# Fitting a minibinder to a Listeria ImmA/IrrE family metallo-endopeptidase

A phenylalanine projects from a strand of the target, an ImmA/IrrE family metallo-endopeptidase from Listeria. Around its ring lie other nonpolar strand residues, bordered by largely polar loops. A 92-residue minibinder covers this site with four strands of its own. All structures and binding outcomes here are computed predictions, not measurements.

Target sequence: MDYGKIKKSVTDLIEKCGSSDPFKIAKYLGCNIIYAELSEENFAFKVNSNRCTTIVLNTNKSEDEHRYSCAHEILHVLFHKGLNTPFLRKQVDGLGIPRMEKEANFGAFVMLTANLDADCLSYYTKSQLLRAVGLSSEFECFIERDFLD

Starting binder sequence: DAVDKVLELLKKKGLPVSREELERYLKDHPDAEFDVEEKVIRSGDHRLKILFFSLKDSKEEATLVVLEEIDDSGEKRYNVVLFDSDGEEELQ

This is the structural model for those sequences.
């Protein structure tokens, strides 16, 4: 995994788009965002059509979870073009999170914390990071160790 | 089923409401394109089936998405979402 490359790519994208808001970034990339009632374990997924990429968010999740899920799917758009695996809750409880999902989660946290002071961020606990982005403790397993150092 | 829901939603937007009407519409509007695309996504026992129905002409594009989810327990959920180039209108 090259988290330095992911961080640079996300940072460059935020600059080009003029916003770190995942919904605006998705629109900048030409993605459609739709909302659908999915099962409790399904946060989101993306699907490529002949015309564009569509990100589907679960209506049963909070606005902060929508923002995180959208950011997560954007990372698949950037780095995992052929991947169409949905973002499922079982990854929250699993020890064997796949590499591509780890990369998407790392990039999502880079995007969601882009407005925070980098020096202050380096001192955050995982709990403080989750609180800052509005996520519950169930998302702790998605914080890669290298993100906080 | 999914086709019937698509026709109903097209009727709401003032577009062709039957296969015969759709075929006639495409004949009468040679700049119009109609496309149907199906995608299937799997993760273990979890399955997603997505149908895209797009109708495009020189002025606008409308897309209808029909989504079926079968979760790990086998429970099915159906969603129908209609959107155009500027917005989203969700129908259940």
């Amino acid at each position: 995994m090259d988290y330095g490359k992911i961080k640079k790519s996300v940072t460059d994208l935020i600059e080009k788009c003029g916003s770190s808001d995942p919904f605006k970034i998705a629109k900048y990339l030409g993605c459609n965002i739709i909302y659908a009632e999915l099962s409790e374990e399904n946060f989101a997924f993306k699907v490529n059509s002949n015309r564009c990429t569509t990100i589907v968010l679960n209506t049963n999740k909070s606005e902060d979870e929508h923002r995180y899920s959208c950011a997560h799917e954007i990372l698949h758009v950037l780095f995992h073009k052929g991947l169409n695996t949905p973002f499922l809750r079982k990854q929250v409880d699993g020890l064997g999170i796949p590499r591509m999902e780890k990369e998407a989660n790392f990039g999502a946290f880079v995007m969601l914390t882009a407005n925070l002071d980098a020096d202050c961020l380096s001192y955050y606990t995982k709990s403080q990071l989750l609180r800052a982005v509005g996520l519950s403790s169930e998302f702790e397993c998605f914080i890669e160790r290298d993100f906080l150092d | 089923d999914a086709v019937d829901k698509v026709l109903e939603l097209l009727k709401k937007k003032g577009l062709p409401v039957s296969r015969e009407e759709l075929e006639r519409y495409l004949k009468d509007h040679p700049d119009a394109e109609f496309d149907v695309e199906e995608k299937v996504i799997r993760s273990g026992d979890h399955r997603l089936k997505i149908l895209f129905f797009s109708l495009k002409d020189s002025k606008e594009e409308a897309t209808l998405v029909v989504l079926e989810e079968i979760d790990d327990s086998g429970e099915k959920r159906y969603n129908v979402v209609l959107f155009d180039s500027d917005g989203e209108e969700e129908l259940q």

Each step mutates the parent sequence, meaning the best design so far, and is compared with it.

## 1. Leu48Ile and Glu90Gln

Binder Leu48, on strand 2, rests against target Phe45 and Pro86, while binder Glu90 sits in a loop without a lasting contact. What follows from Leu48Ile with Glu90Gln?

Prediction: The pair is predicted to be harmful, and the binder cannot be placed reliably. Isoleucine branches closer to the backbone and may fit less well, but the two mutations are not separated.

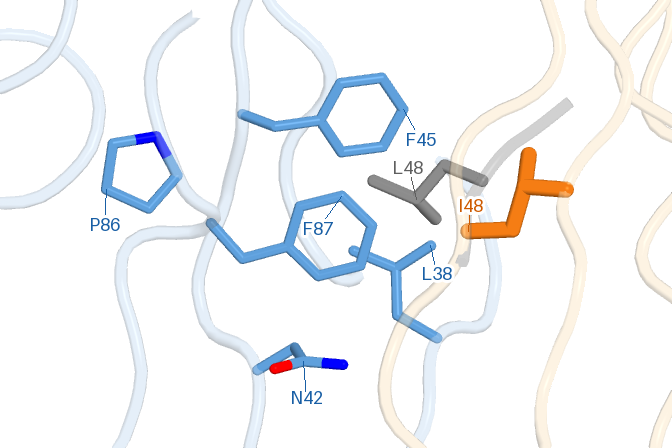
Leu48Ile, with the old side chain in gray, the new one in orange, and target residues including Phe45 and Pro86 in blue. Only one of the repeated predictions is pictured each time, with dashes for its possible hydrogen bonds; a bond that most other predictions lack is treated as absent in the text.

## 2. Ile50Leu and Glu88Trp

Ile50 on binder strand 2 touches target Phe45, and the binder's loop residue Glu88 touches target Ile34. How do Ile50Leu and Glu88Trp fare?

Prediction: Predicted affinity decreases sharply, leaving no dependable model of the complex. A changed fit against the ring or the bulk of tryptophan could be responsible.

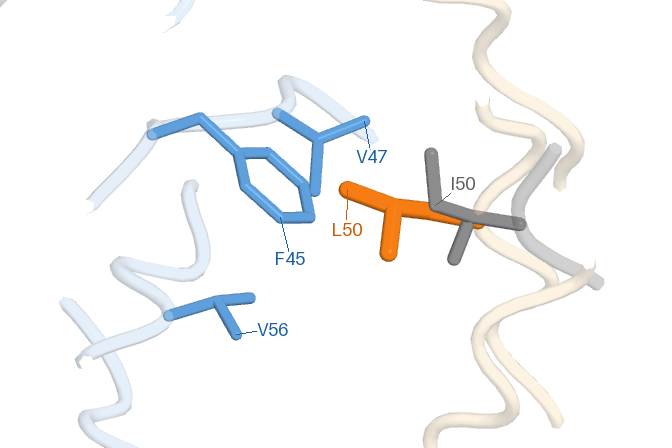
Ile50Leu overlaid on the parent's pose, near target Phe45, Val47 and Val56.

## 3. Ile41Lys and His46Phe

Binder Ile41, on strand 1, contacts target Phe45, Val47 and Asn84. Binder His46, on strand 2, hydrogen-bonds to target Glu41 and touches Leu88. What do Ile41Lys and His46Phe do?

Prediction: Together they are predicted to be strongly deleterious, and the pose is uncertain. One puts charge on a nonpolar patch and the other removes a hydrogen-bonding group; either might be costly.

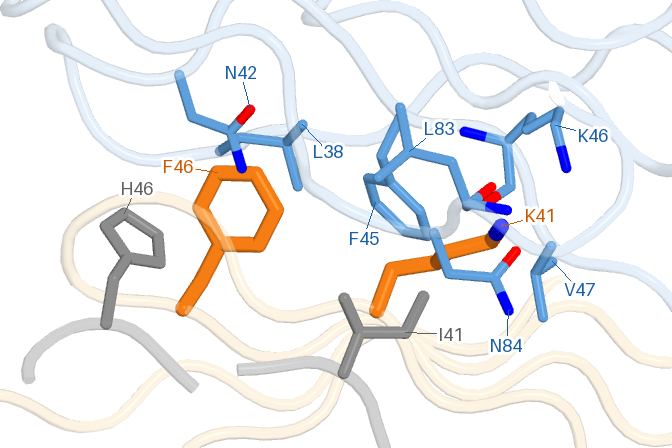
Ile41Lys and His46Phe overlaid on the parent's pose, with target Asn42, Phe45, Val47 and Asn84.

## 4. Glu33Ile and Glu88Met

Glu33 on binder strand 1 only grazes target Arg51, while binder Glu88 lies against target Ile34. What happens when Glu33Ile and Glu88Met make both nonpolar?

Prediction: There is a large decrease in predicted affinity, with no trustworthy arrangement of the chains. The modest original contacts do not explain so large a loss.

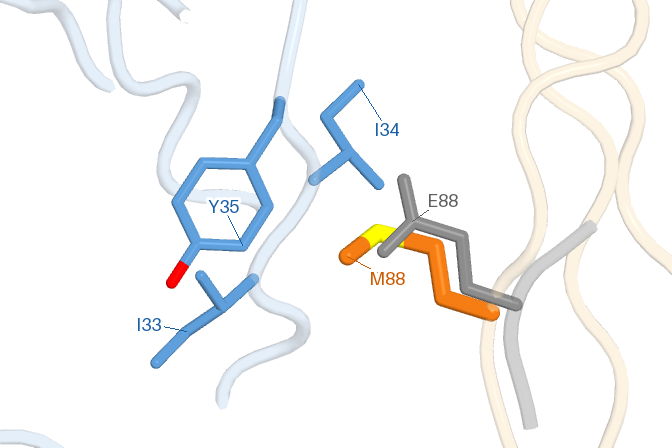
Glu88Met beside target Ile33, Ile34 and Tyr35.

## 5. Arg77His

Arg77, on binder strand 4, lies along target loop residues Leu38 and Ser39. What is the effect of Arg77His?

Prediction: This mutation alone is predicted to be very harmful. Its new contacts cannot be read with confidence, but histidine probably lacks the reach and flexibility that let arginine follow the loop.

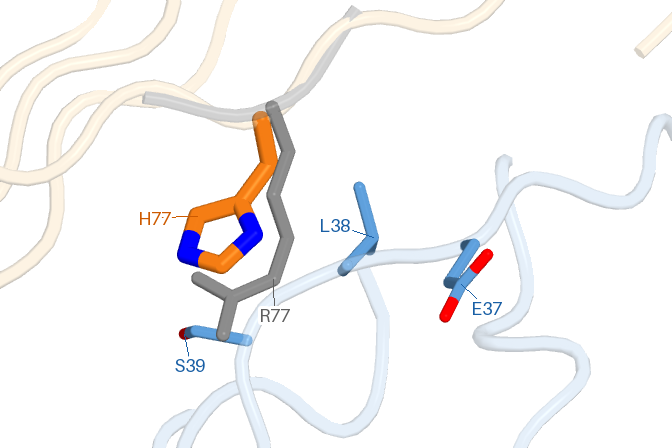
Arg77His with target Glu37, Leu38 and Ser39.

## 6. Glu69Asp

From binder strand 3, Glu69 touches target Leu38 and hydrogen-bonds to Asn42 and to the side chain and backbone of Ser39. How does Glu69Asp, which keeps the charge, compare?

Prediction: Predicted affinity decreases steeply, and the binder's placement is unresolved. Aspartate is one carbon shorter, which suggests that the carboxylate must reach the loop's hydrogen-bond donors and that charge alone is insufficient.

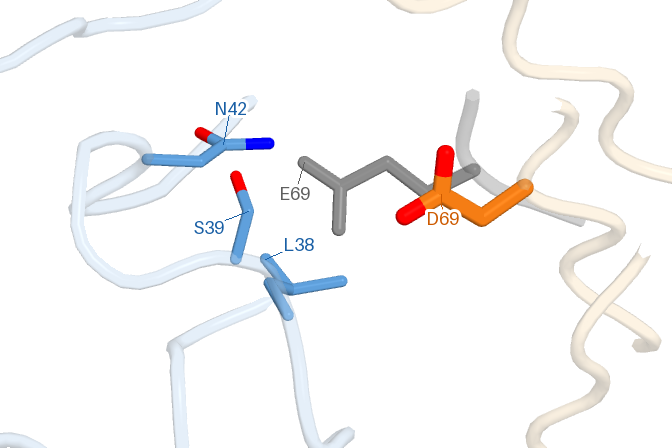
Glu69Asp overlaid on the parent's pose, facing target Leu38, Ser39 and Asn42.

## 7. Leu48Tyr

Binder Leu48 meets the rings of target Phe45 and Pro86. What does Leu48Tyr, which adds a ring of its own, bring?

Prediction: Tyrosine is predicted to be deleterious, and no convincing pose emerges. Its larger, hydroxyl-bearing side chain may not suit the space. A preference for leucine's shape would also fit step 1.

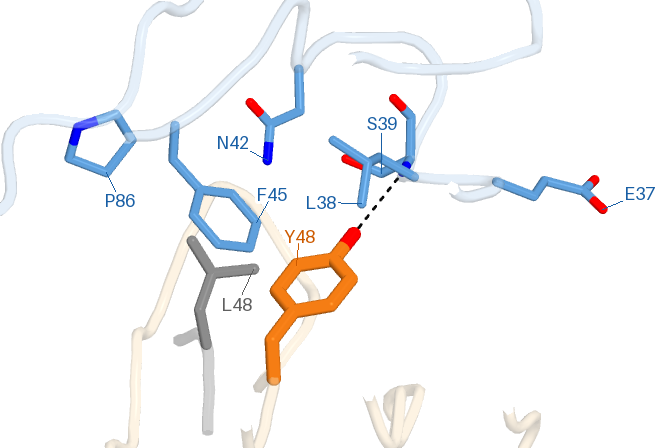
Leu48Tyr among target Leu38, Asn42, Phe45 and Pro86.

## 8. Ile41Ala

Binder Ile41 spans target Phe45, Val47 and Asn84. What happens when Ile41Ala trims it to a methyl group?

Prediction: The mutation is predicted to be highly harmful, with the docking left in doubt. Alanine is still nonpolar, but is likely too small to cover this patch and shield it from water.

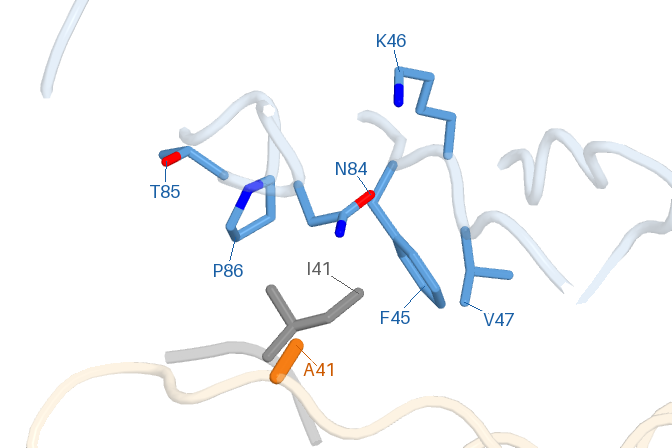
Ile41Ala overlaid on the parent's pose, near target Phe45, Val47 and Asn84.

## 9. Leu67Asn

Leu67 reaches target Phe45 from binder strand 3. How does the design respond to Leu67Asn, similar in size but polar?

Prediction: Predicted affinity decreases greatly, and the interface cannot be modelled reliably. An amide beside the ring would probably give up hydrogen bonds to water while offering poorer nonpolar contact.

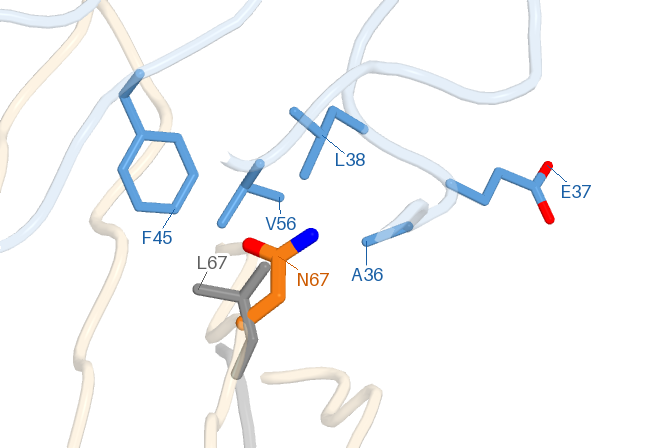
Leu67Asn overlaid on the parent's pose, with target Ala36, Leu38, Phe45 and Val56.

## 10. Leu67Lys

At the same contact with target Phe45, what does the long, charged side chain of binder mutation Leu67Lys do?

Prediction: Lysine is predicted to be harmful. The pose shifts, and Lys67 touches target Tyr35 and Ala36 instead, hydrogen-bonding to the Tyr35 backbone. Binder Ser43 trades target Pro86 for Leu38 and Ser39, binder Ile41 leaves target Asn84, and binder His46 loses its hydrogen bond to target Glu41. The new contacts apparently fail to repay the lost ones.

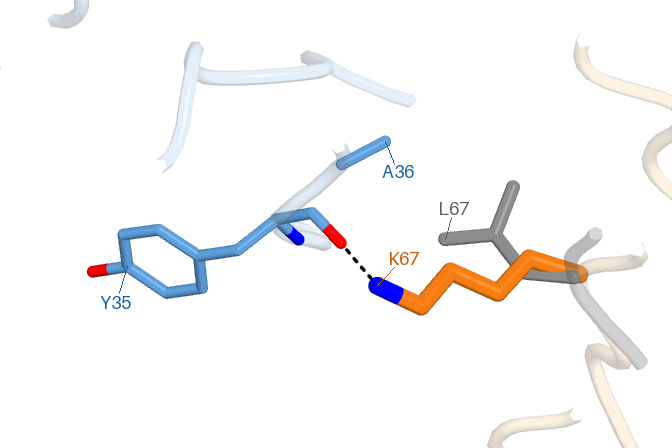
Leu67Lys near target Tyr35 and Ala36, with the old binder overlaid on the new pose.

## 11. Ile41Phe and Leu67Ala

Binder Ile41 and Leu67 approach target Phe45 from different strands. What results when Ile41Phe enlarges one and Leu67Ala shrinks the other?

Prediction: The combination is predicted to be severely deleterious and yields no reliable complex. Bulk seems not to be transferable between these positions, although either mutation could account for the loss.

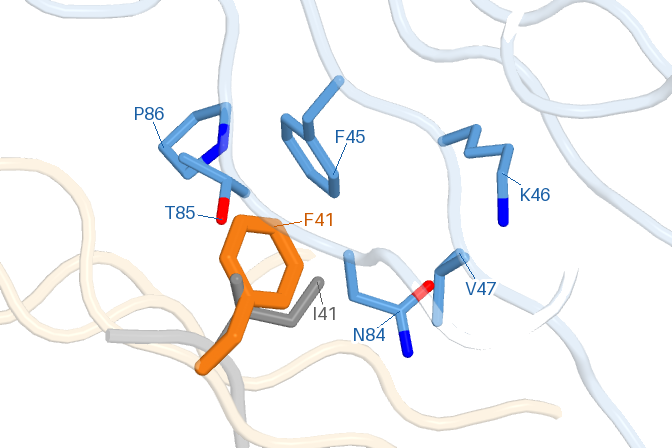
Ile41Phe overlaid on the parent's pose, beside target Phe45, Val47 and Asn84.

## 12. Glu37Asn

The binder's Glu37, on strand 1, touches target Ser49 and Asn50 and hydrogen-bonds to the Asn50 backbone. Where does Glu37Asn lead?

Prediction: Predicted affinity falls a long way, and the bound geometry is unclear. Asparagine can form hydrogen bonds, but being shorter and uncharged it may not reproduce this one.

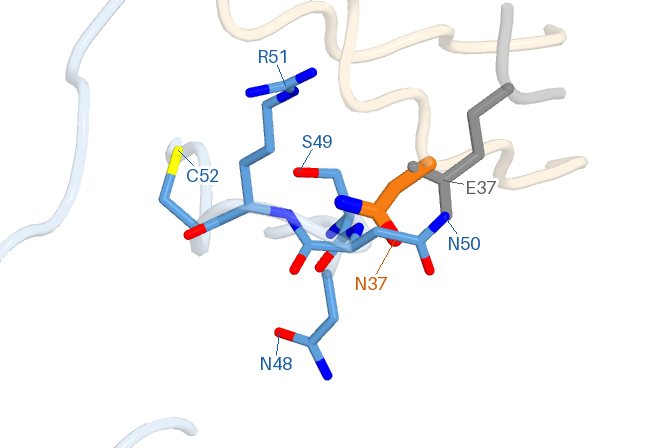
Glu37Asn overlaid on the parent's pose, with target Ser49, Asn50 and Arg51.

## 13. His46Tyr and Glu69Ser

Binder His46 contacts target Glu41 and Leu88, and binder Glu69 hydrogen-bonds to target Ser39 and Asn42. What comes of His46Tyr with Glu69Ser?

Prediction: These mutations are predicted to be very harmful, with no credible placement of the binder. Serine's short reach would be consistent with step 6, though tyrosine may also contribute.

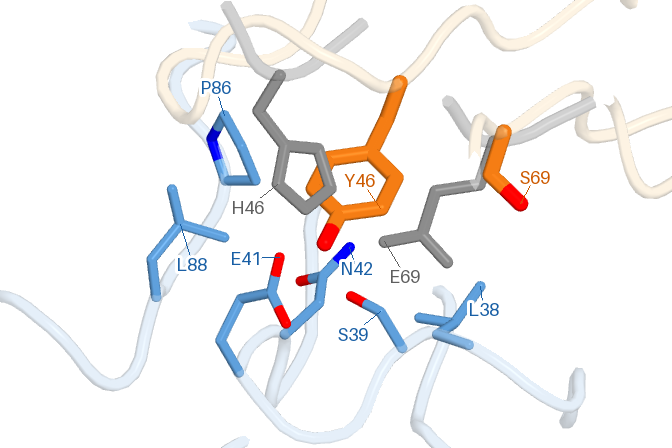
His46Tyr and Glu69Ser overlaid on the parent's pose, near target Ser39, Glu41, Asn42 and Leu88.

## 14. Glu89Ile

The parent sequence is still the starting design, whose loop residue Glu89 makes no persistent contact with the target. What does Glu89Ile change?

Prediction: Predicted affinity increases greatly, and Glu89Ile joins the parent sequence. Ile89 has no steady target partner either, so contacts do not explain the gain. Removing a charge from this acidic stretch, or restricting its backbone, might steady the binder near the interface.

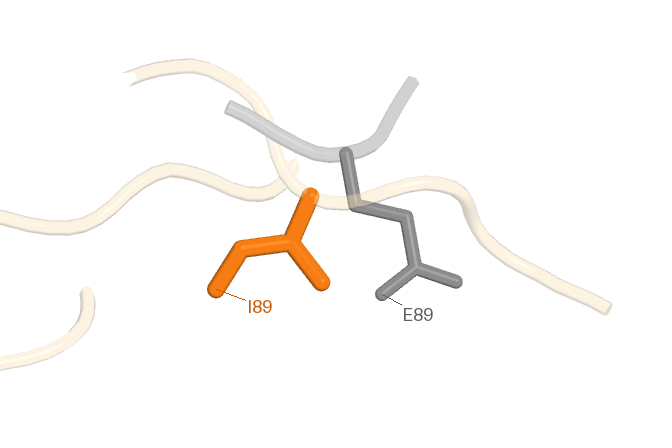
Glu89Ile, with no target residue near enough to be drawn.

## 15. Ile41Gln

Binder Ile41 is the strand 1 neighbour of target Phe45, Val47 and Asn84. How does Ile41Gln fare in the new parent sequence?

Prediction: Glutamine is predicted to be strongly deleterious, and the pose becomes unreliable. Read with the other replacements here, this suggests that the patch favors a nonpolar side chain of about isoleucine's size.

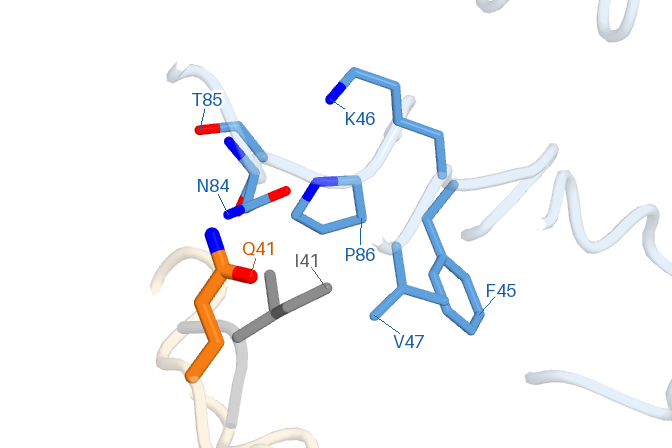
Ile41Gln overlaid on the parent's pose, facing target Phe45, Val47 and Asn84.

## 16. Asp35Asn and Phe52Tyr

Asp35 on binder strand 1 brushes target Asn50 and Arg51, and Phe52 on binder strand 2 covers target Val47 and Ser49. What is the effect of Asp35Asn with Phe52Tyr?

Prediction: A large decrease in predicted affinity follows, and neither mutation is kept. Tyr52 retains the same partners, while Asn35 has no lasting contact. Binder Glu37, Ser54 and Val65 stop packing against target Asn50, Arg51 and Ile34, respectively. The added hydroxyl or the lost charge near target Arg51 could be the cause.

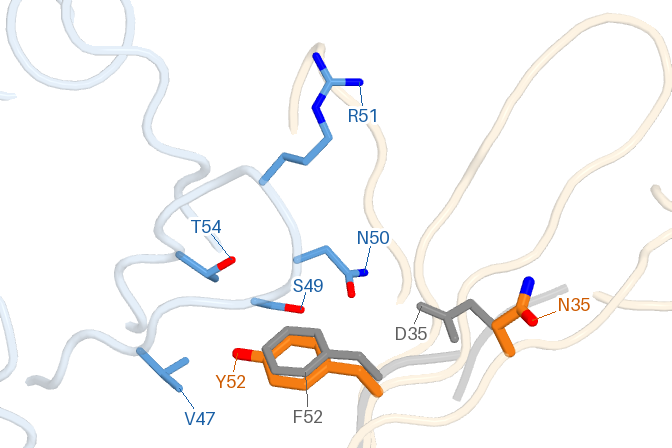
Phe52Tyr and Asp35Asn with target Val47, Ser49, Asn50 and Arg51.

## 17. Asp45Ser and Asn79Ser

Binder Asp45 lies in a loop with no regular target partner. Asn79, on binder strand 4, touches target Ala36 and Glu37 and hydrogen-bonds to the latter's backbone. What do Asp45Ser and Asn79Ser produce?

Prediction: The pair is predicted to be beneficial and is carried forward. Ser79 keeps the Ala36 contact and the backbone hydrogen bond, while Ser45 gains no steady contact. Binder Glu37 adds a hydrogen bond to target Ser49 but stops packing against Asn50. Target Arg51 loses its contact with binder Ser54 and is no longer close to the like-charged binder Lys56. A more compact fit or reduced repulsion may help, but neither mutation can be credited alone.

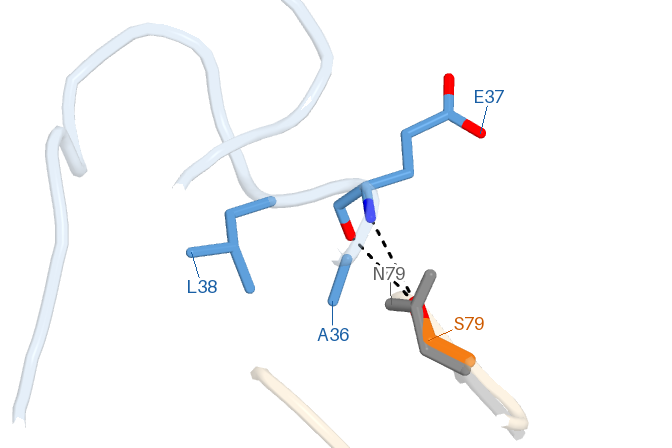
Asn79Ser beside target Ala36, Glu37 and Leu38.

## What the predictions favor

The best design carries Asp45Ser, Asn79Ser and Glu89Ile. It is predicted to bind far better than the start, and its interface is modelled with confidence.

Final binder sequence: DAVDKVLELLKKKGLPVSREELERYLKDHPDAEFDVEEKVIRSGSHRLKILFFSLKDSKEEATLVVLEEIDDSGEKRYSVVLFDSDGEIELQ

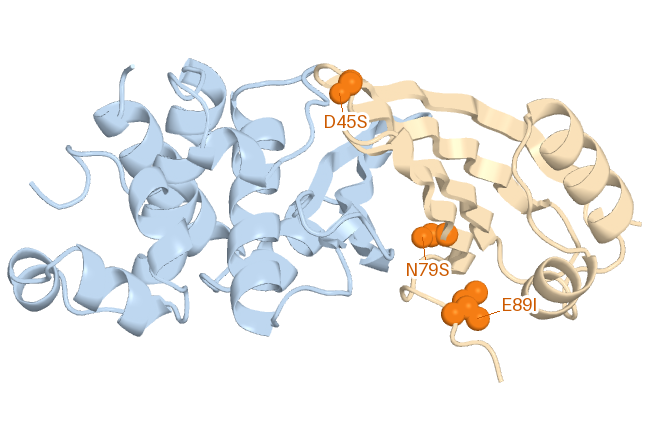
The final complex, with the target in pale blue, the binder in pale orange and the side chains that differ from the start as orange spheres.

At the centre, the predictions favor branched, nonpolar side chains around target Phe45: binder Ile41, Leu48, Ile50 and Leu67. Single mutations support this at positions 41, 48 and 67, whereas Ile50 is changed only in a pair. Binder Phe52 extends the cover to target Val47. Binder Val65, Val81 and Phe83 meet target Ile34, although no step tests them.

At the rim, the predictions favor polar side chains with enough reach. Binder Glu69 hydrogen-bonds to target Ser39 and Asn42, binder Arg77 lies along the same loop, and binder Glu37 engages target Ser49 and Asn50. At binder position 79, a small serine suffices to reach the target backbone.

Away from direct contact, the predictions favor isoleucine over glutamate at binder position 89. Within the interface, they argue against shortening the long polar side chains at binder positions 37, 69 and 77, and against placing small, polar, charged or bulkier residues around target Phe45.